User: The target is the EIIB subunit of a PTS transporter from Oceanivirga salmonicida, and the binder is an antibody Fv.

Target: MFNYLKKNKKGNDSIDAKFDANVENEKLVDDLIKYLGGIDNLVKIDNCITRLRLEVKDTSIIDDEAIEKITLGITKSSNTDVQIVIGTRIDFIANTMKNKKK

Starting Fv: VH: QVQLQESGPGLVKPSETLSLTCTVSGGSIRDEFWSWIRQPPGKGLEWIGYILEDGVNIYNPSLKSRVTISVDTAKNQFSLNLNSVTAADTAVYYCARLGFESDDYGYSYYSMDVWGQGTPVTVSS VL: DIVMTQSPLSLPVTPGEPASMSCRSSQSRVHPYYGIFVDWYLQKPGQSPQLLIYLTSNRFSGVSDRFSGSGSGTNFTLKISRVEAEDVGVYYCMQHLLKSITFGPGTKVDIK

The predicted pose of the binder on its target:
């Protein structure tokens, strides 16, 4: 889908790297959903500048270790409340997750 | 305008703990990343670690066993503790904010956009 | 761990002329989801570092348009279109990739 944008020469090196980062963000979102126990485990998706703020059905099926390897960290504040510190592009990641939930 | 100021003793004995505080004014310490950096005399910058209040502590692996960074939200301060110091720990110590930056294409990133003045620390008998 | 190198380590300049310096990372990707972007910092004599360029090519607020950054993969460049006396100092590149922050050794810019 986004491969035809790879060779945009305006802002050349920076734009190519940012295009590749968008493709990588889609992969990150897919893997986060998997490690969060799948799309059906997600109830509510929200965020602030630094964190995804999630409500899930069951935190016990979350693969914490896998999430820790690909993010800055995960905190479970209840059996249904989870926060993940992403560190960059949080609004894009949150919106992509919301779109996949629909 | 956010401003940062380091404070602490300028002289520390070998094997003791170096303790520094960074006071944040003109803004809140909450929901931001805060970093410590040092610069040995005549040398380059070395990152020590950063913290997100009530979230993430990330440390330079070469220092991780000796370093603790913490936040005191009531005082709007964050601190550095470096245990078991030697002469190699003599440096100017900086605190900095990893501030939120975005570009014309809507990408965002965290960069050290506000720095303290730096505080010299000597480790000597 | 990512190693950042800079070249040249010392850069004598003439006011009014262009200047260019390079930064190189030992890896182009360390994590499957994150590429490498660099920041550039200037440390003027006796001062703290100050941010010039973030995300490889973006000028920080208040930075002169004489400064420009570019690069991708492992190779990054900072250019000054017309050097001024106030540009003297040490220029550090830095990468911030997830749980790793690494500074280059610096390029010292001095007037000839």
């Amino acid at each position: 889908m986004f491969n035809y944008l790879k060779k945009n020469k305006k802002g050349n090196d920076s734009i190519d790297a940012k295009f590749d980062a968008n493709v990588e963000n889609e992969k990150l979102v897919d893997d986060l959903i998997k490690y969060l126990g799948g799309i059906d485990n997600l109830v509510k998706i929200d965020n602030c500048i630094t964190r995804l703020r999630l409500e899930v059905k069951d935190t016990s099926i979350i693969d914490d270790e896998a999430i820790e390897k690909i993010t800055l960290g995960i905190t479970k504040s209840s059996n249904t409340d989870v926060q993940i510190v992403i560190g960059t592009r949080i609004d894009f990641i949150a919106n992509t997750m919301k779109n996949k939930k629909k | 305008q956010v401003q940062l100021q380091e404070s602490g003793p300028g002289l520390v004995k070998p094997s003791e703990t170096l303790s520094l505080t960074c006071t944040v004014s003109g803004g809140s310490i909450r929901d931001e990343f805060w970093s410590w950096i040092r610069q040995p005399p005549g040398k380059g910058l070395e990152w020590i670690g950063y913290i997100l209040e009530d979230g993430v502590n990330i440390y330079n692996p070469s220092l991780k066993s000796r370093v603790t960074i913490s936040v005191d939200t009531a005082k709007n301060q964050f601190s550095l503790n470096l245990n078991s110091v030697t002469a190699a720990d003599t440096a100017v110590y900086y605190c900095a904010r990893l501030g939120f930056e975005s570009d014309d294409y809507g990408y965002s990133y965290y960069s050290m956009d506000v720095w303290g003045q730096g505080t010299p620390v000597t480790v000597s008998s | 761990d990512i190693v950042m190198t800079q070249s040249p380590l010392s850069l004598p300049v003439t006011p009014g002329e262009p200047a260019s310096m390079s930064c190189r990372s030992s890896q182009s990707r360390v994590h499957p989801y994150y590429g490498i972007f660099v920041d550039w910092y200037l440390q003027k004599p006796g001062q703290s570092p100050q941010l010039l360029i973030y995300l490889t090519s973006n000028r920080f607020s208040g930075v002169s348009d004489r400064f420009s950054g570019s690069g991708s993969g492992t190779n990054f460049t900072l250019k000054i279109s017309r050097v001024e006396a106030e540009d003297v100092g040490v220029y550090y590149c830095m990468q911030h990739l997830l749980k790793s922050i690494t500074f280059g050794p610096g390029t010292k810019v001095d007037i000839k």

Where is the site?

Reply: It spans a nonpolar patch around I49, I70, L72 and V85, with K18, E24, D31 and R51 supplying charges. Antibody residues carry a VH or VL label and are numbered sequentially along each chain; unlabelled residues are the target's. Every structure and outcome here is computed, not measured.

User: VH D103, in CDR-H3, forms a salt bridge with K18. What consequence does VH D103N have for binding?

Reply: Binding is predicted to become much weaker, with no reliable pose. Asparagine keeps the shape but drops the charge, so this design probably depends on the ion pair. The starting Fv remains the current lead.

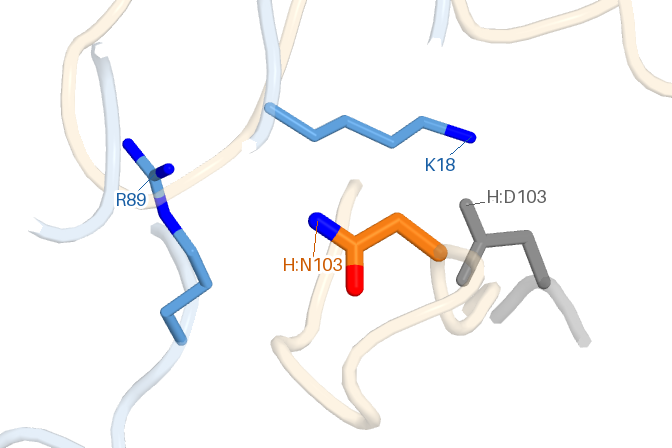
VH D103N on the starting pose near K18 and R89, with the old side chain gray, the new one orange and target residues blue. Here and below, any dashes link polar atoms that lie close in one sampled model; the text follows the consensus of the predictions, so the two can differ.

User: VH Y50 grazes L72. VH Y110 contacts I49 and G87, while VL Y33 lies against K27, L28 and I70 and hydrogen-bonds to D31. Is combining VH Y50D, VH Y110S and VL Y33D favourable?

Reply: Strongly unfavourable in the prediction, and the pose is uncertain. Three rings disappear and an acid may face D31, but no single mutation can be blamed.

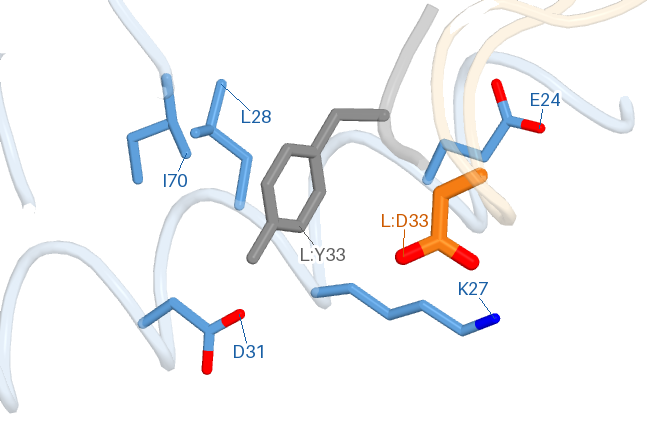
VL Y33D on the starting pose, near K27, L28, D31 and I70.

User: VH Y105 brushes K18, and VH S108 and VH Y110 hydrogen-bond to the backbones of R89 and I49. What is the expected effect of VH Y105F, S108T and Y110F?

Reply: They are expected to diminish binding, and no dependable pose emerges. Losing the VH Y110 hydroxyl is one possible cause among the three.

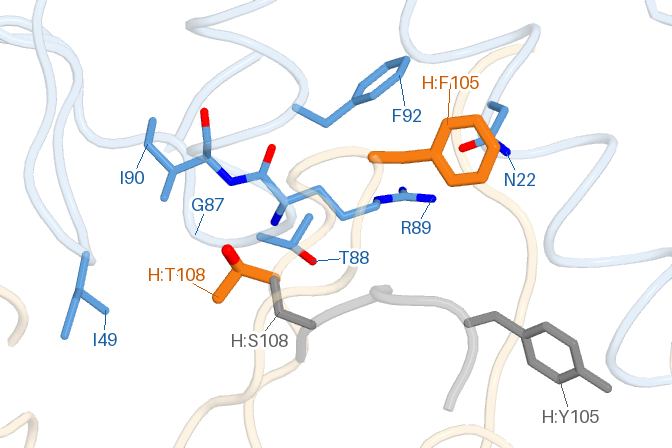
VH Y105F and S108T on the starting pose, near T88, R89 and I90.

User: VH G55, in CDR-H2, only skims R51. What does VH G55L do?

Reply: Predicted binding becomes stronger, and this candidate becomes the current lead. Leucine rests on R51, T75 and V85, probably covering strand surface that glycine leaves bare. VH E53 also trades a backbone hydrogen bond for a salt bridge with R51.

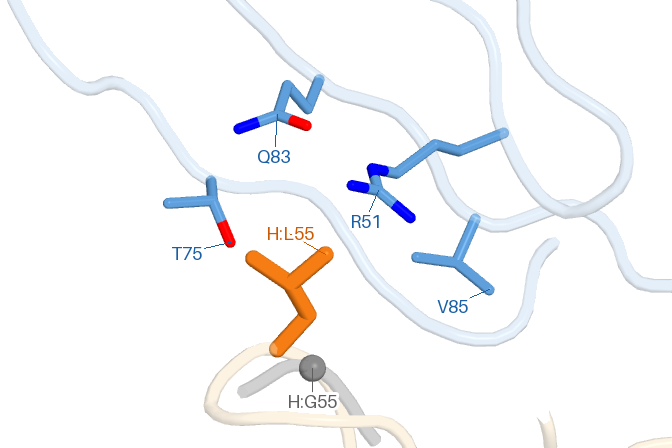
VH G55L beside R51, T75 and V85.

User: VH F100 sits against I49. Is VH F100Y favourable or unfavourable?

Reply: Neither; it looks neutral in the model and is not kept. The ring stays on I49 and the hydroxyl bonds to D91, perhaps only repaying the cost of leaving water.

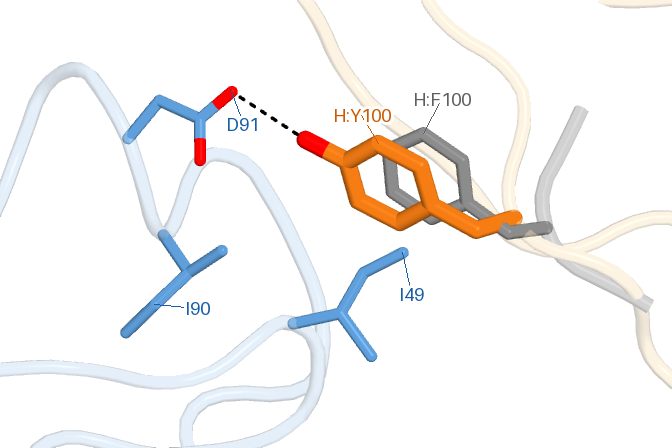
VH F100Y beside I49, I90 and D91.

User: Besides VH F100 on I49, VH Y107 touches K18, A21 and R89, and VH D104 has no stable contact. What should I expect from VH F100I, D104E and Y107L?

Reply: No real effect is expected. VH I100 and VH E104 make no lasting contact, and VH L107 retains only K18. Neither ring seems essential in this pose, though the mutations could offset each other.

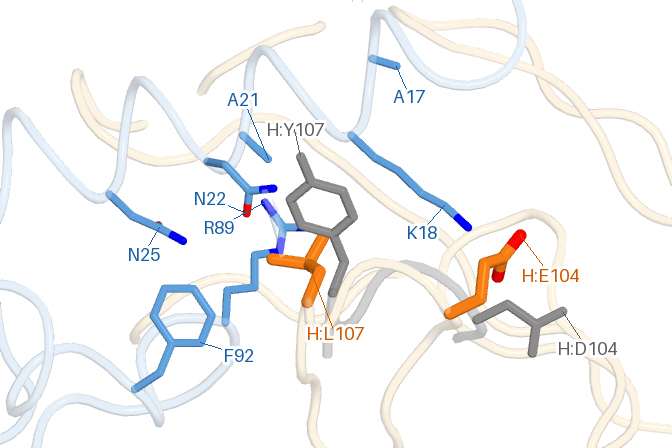
VH Y107L and D104E near K18, A21 and R89.

User: VH Y50 just reaches L72. What consequence does VH Y50I have?

Reply: Predicted binding is about unchanged. Isoleucine falls short of the target, but VH I58 now meets L72, suggesting the original contact is dispensable.

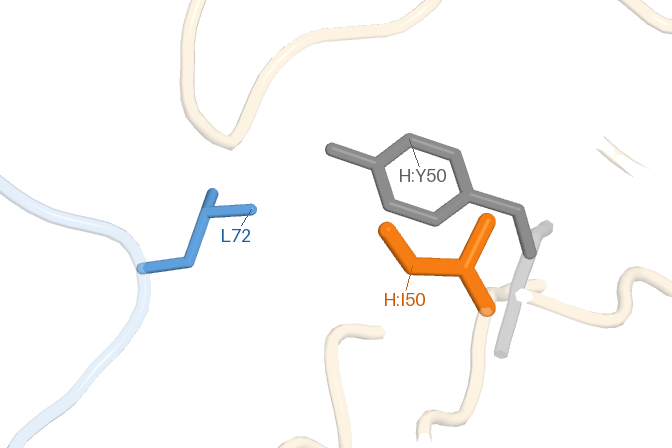
VH Y50I near L72.

User: VH L52 lies on T50 and V85. Does VH L52Y help or hurt?

Reply: Neither, by the prediction. Tyrosine keeps both contacts and adds packing and a hydrogen bond with R51. There seems to be room for a ring, but no reward.

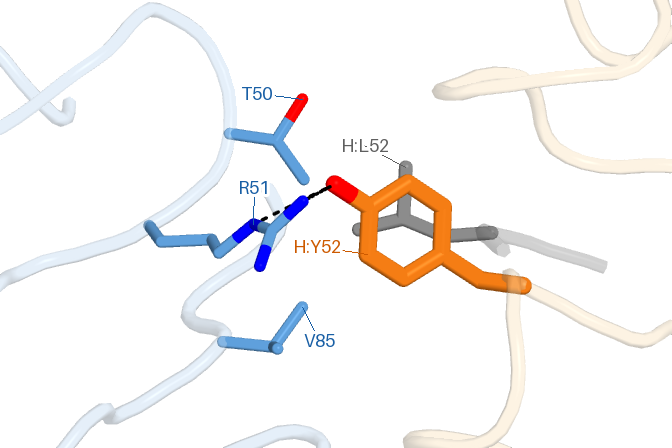
VH L52Y beside T50, R51 and V85.

User: VH V56 covers L72 and V85. What is the expected effect of VH V56Y?

Reply: It is expected to diminish binding. Tyrosine keeps those contacts and bonds to the backbone of L72 and G73, but VH L55 loses T75 and V85. The larger ring probably displaces its neighbour.

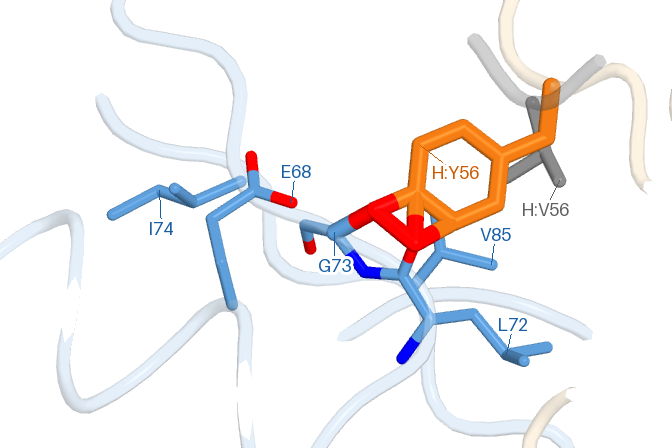
VH V56Y beside L72, G73 and V85.

User: VH D103 pairs with K18, VH Y105 touches I15 and K18, and VL Y34 contacts L28, T88 and the I70 backbone. What follows from VH D103W, VH Y105W and VL Y34E?

Reply: Binding is computed to be far weaker, with no trustworthy pose. Removing the VH D103 charge again may contribute, as may the added bulk or an acid beside L28.

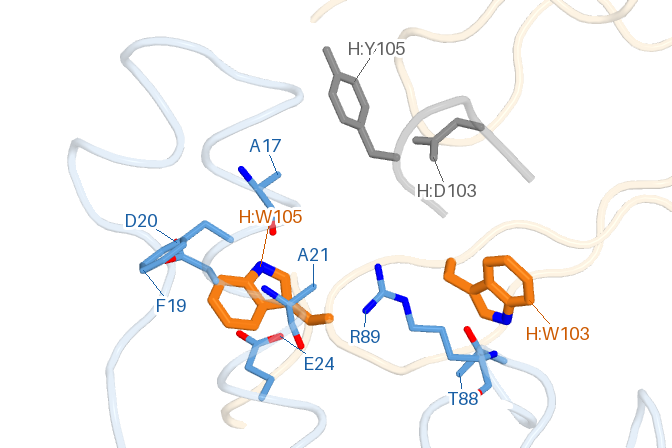
VH D103W and Y105W on the current lead's pose, near A17, A21 and R89.

User: VH Y110 rests on G87. Is VH Y110E favourable?

Reply: It is predicted to be unfavourable. Glutamate keeps G87 and hydrogen-bonds to T88, but VH S108 and VL Y34 lose their T88 contacts. Partly burying a charge may cost more than the new bonds return.

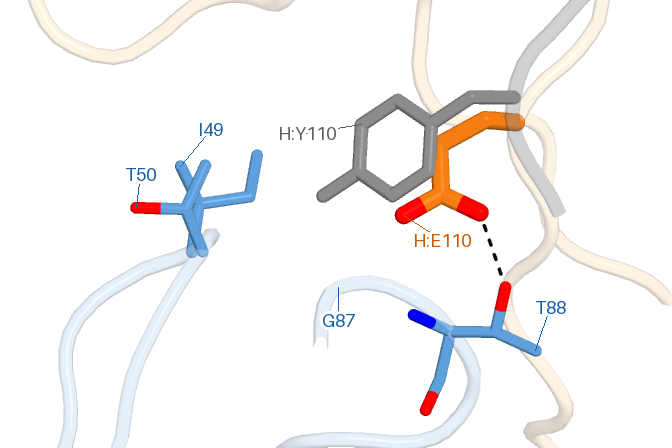
VH Y110E beside G87 and T88.

User: VH Y107 leans on K18, A21 and R89. What should VH Y107F do?

Reply: It is expected to have essentially no effect. Phenylalanine holds those contacts and adds N22, so the hydroxyl appears unnecessary.

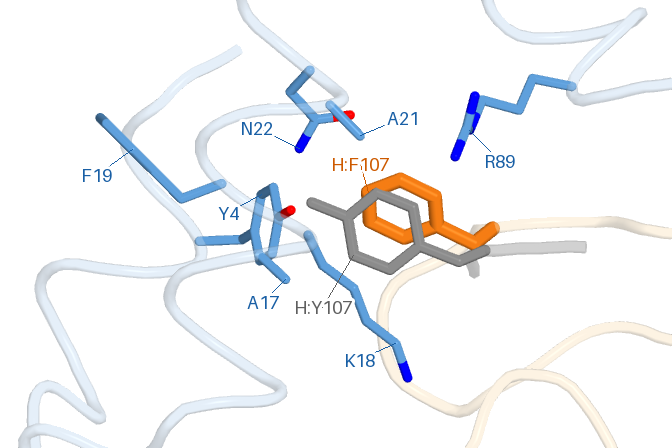
VH Y107F among K18, A21, N22 and R89.

User: VH Y105 lies against I15 and K18. What consequence does VH Y105G have?

Reply: Modelled binding becomes stronger, making this the current lead. Glycine has no stable contact, the pose shifts, and VH Y107 reaches Y4. The contacts don't explain the gain; a more flexible CDR-H3 may settle more easily.

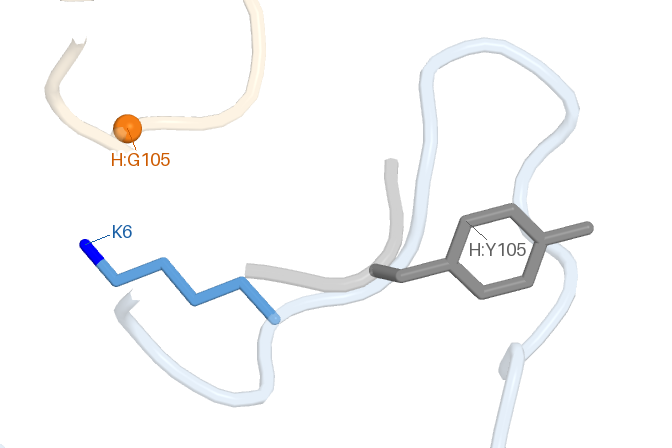
VH Y105G near K6, with the previous binder laid onto the new pose.

User: Now VH E32 and VH F100 have no lasting contacts, and VH Y107 touches Y4. Are VH E32Q, F100Y and Y107N favourable together?

Reply: Strongly favourable in the prediction, and this candidate takes over as the current lead. The pose shifts again. VH Y100 packs against I49, I90 and D91, hydrogen-bonding to D91 and the I90 backbone, while VH D31 gains bonds to the I49 and T50 backbones. VH Q32 and VH N107 touch the target only lightly. Since VH F100Y alone looks neutral in an earlier lead, the gain may depend on the combination or the new pose.

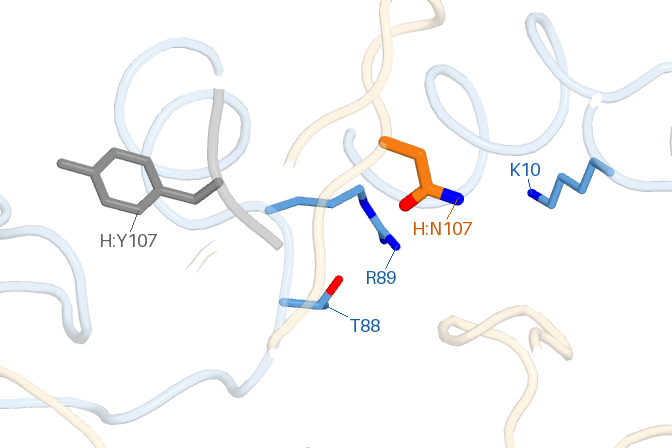
VH Y107N near K10, T88 and R89, with the previous binder laid onto the new pose.

User: VH L52 contacts T50 and V85, VH Y100 holds I49, I90 and D91, and VL S57 has no steady partner. What is expected of VH L52D, VH Y100N and VL S57G?

Reply: They are expected to diminish binding sharply, leaving no credible pose. A charge against V85 and the loss of the ring on I49 are both plausible causes.

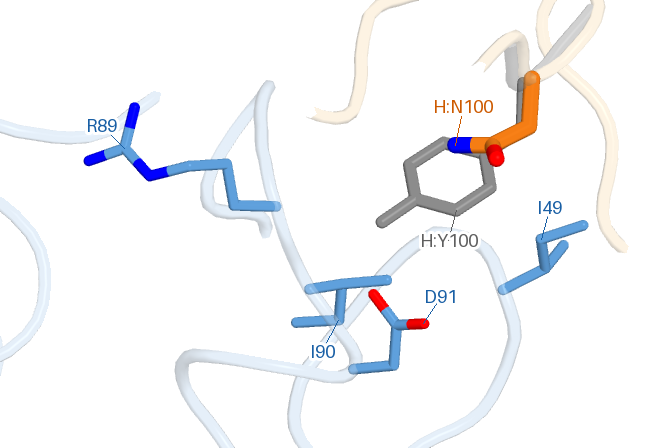
VH Y100N on the current lead's pose, near I49, I90 and D91.

User: VH N107 lightly touches T88, R89 and F92. What does VH N107I do to binding?

Reply: Predicted binding becomes weaker. Isoleucine settles on A21, while VH Y100 loses its bond to I90 and VH Y109 leaves G87. In this pose, the new contact may pull CDR-H3 out of place.

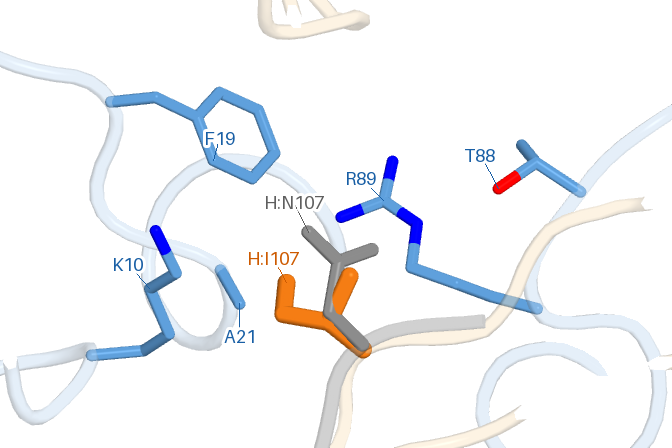
VH N107I near A21, T88 and R89.

User: Which design is best overall?

Reply: The one carrying VH E32Q, G55L, F100Y, Y105G and Y107N. It is predicted to bind far better than the start, with a confidently modelled interface.

Final Fv: VH: QVQLQESGPGLVKPSETLSLTCTVSGGSIRDQFWSWIRQPPGKGLEWIGYILEDLVNIYNPSLKSRVTISVDTAKNQFSLNLNSVTAADTAVYYCARLGYESDDGGNSYYSMDVWGQGTPVTVSS VL: DIVMTQSPLSLPVTPGEPASMSCRSSQSRVHPYYGIFVDWYLQKPGQSPQLLIYLTSNRFSGVSDRFSGSGSGTNFTLKISRVEAEDVGVYYCMQHLLKSITFGPGTKVDIK

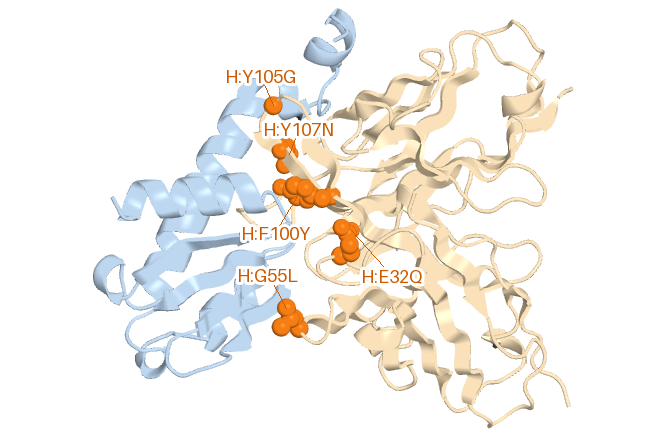
The final complex, with the target pale blue, the binder pale orange and mutated side chains as orange spheres.

User: What does this target want from a binder?

Reply: The predictions favour nonpolar cover around L72 and V85, from VH F33, L52, L55 and V56 and VL L98, with the acids VH D31 and E53 beside R51. They favour tyrosines that both pack and hydrogen-bond: VH Y100 at I49 and D91, VH Y110 at G87 and I49, VL Y33 at L28 and D31, and VL Y34 at T88 and I70. In CDR-H3, they prefer glycine to tyrosine at VH 105 and, in the final pose, asparagine to isoleucine at VH 107.

They disfavour a bulky ring at VH 56 and acids in place of the packing tyrosines. Removing the VH D103 charge is also risky, although its early salt bridge with K18 is not among the final contacts. Extra hydrogen bonds alone bring no dependable predicted gain, especially when neighbouring residues lose their hold.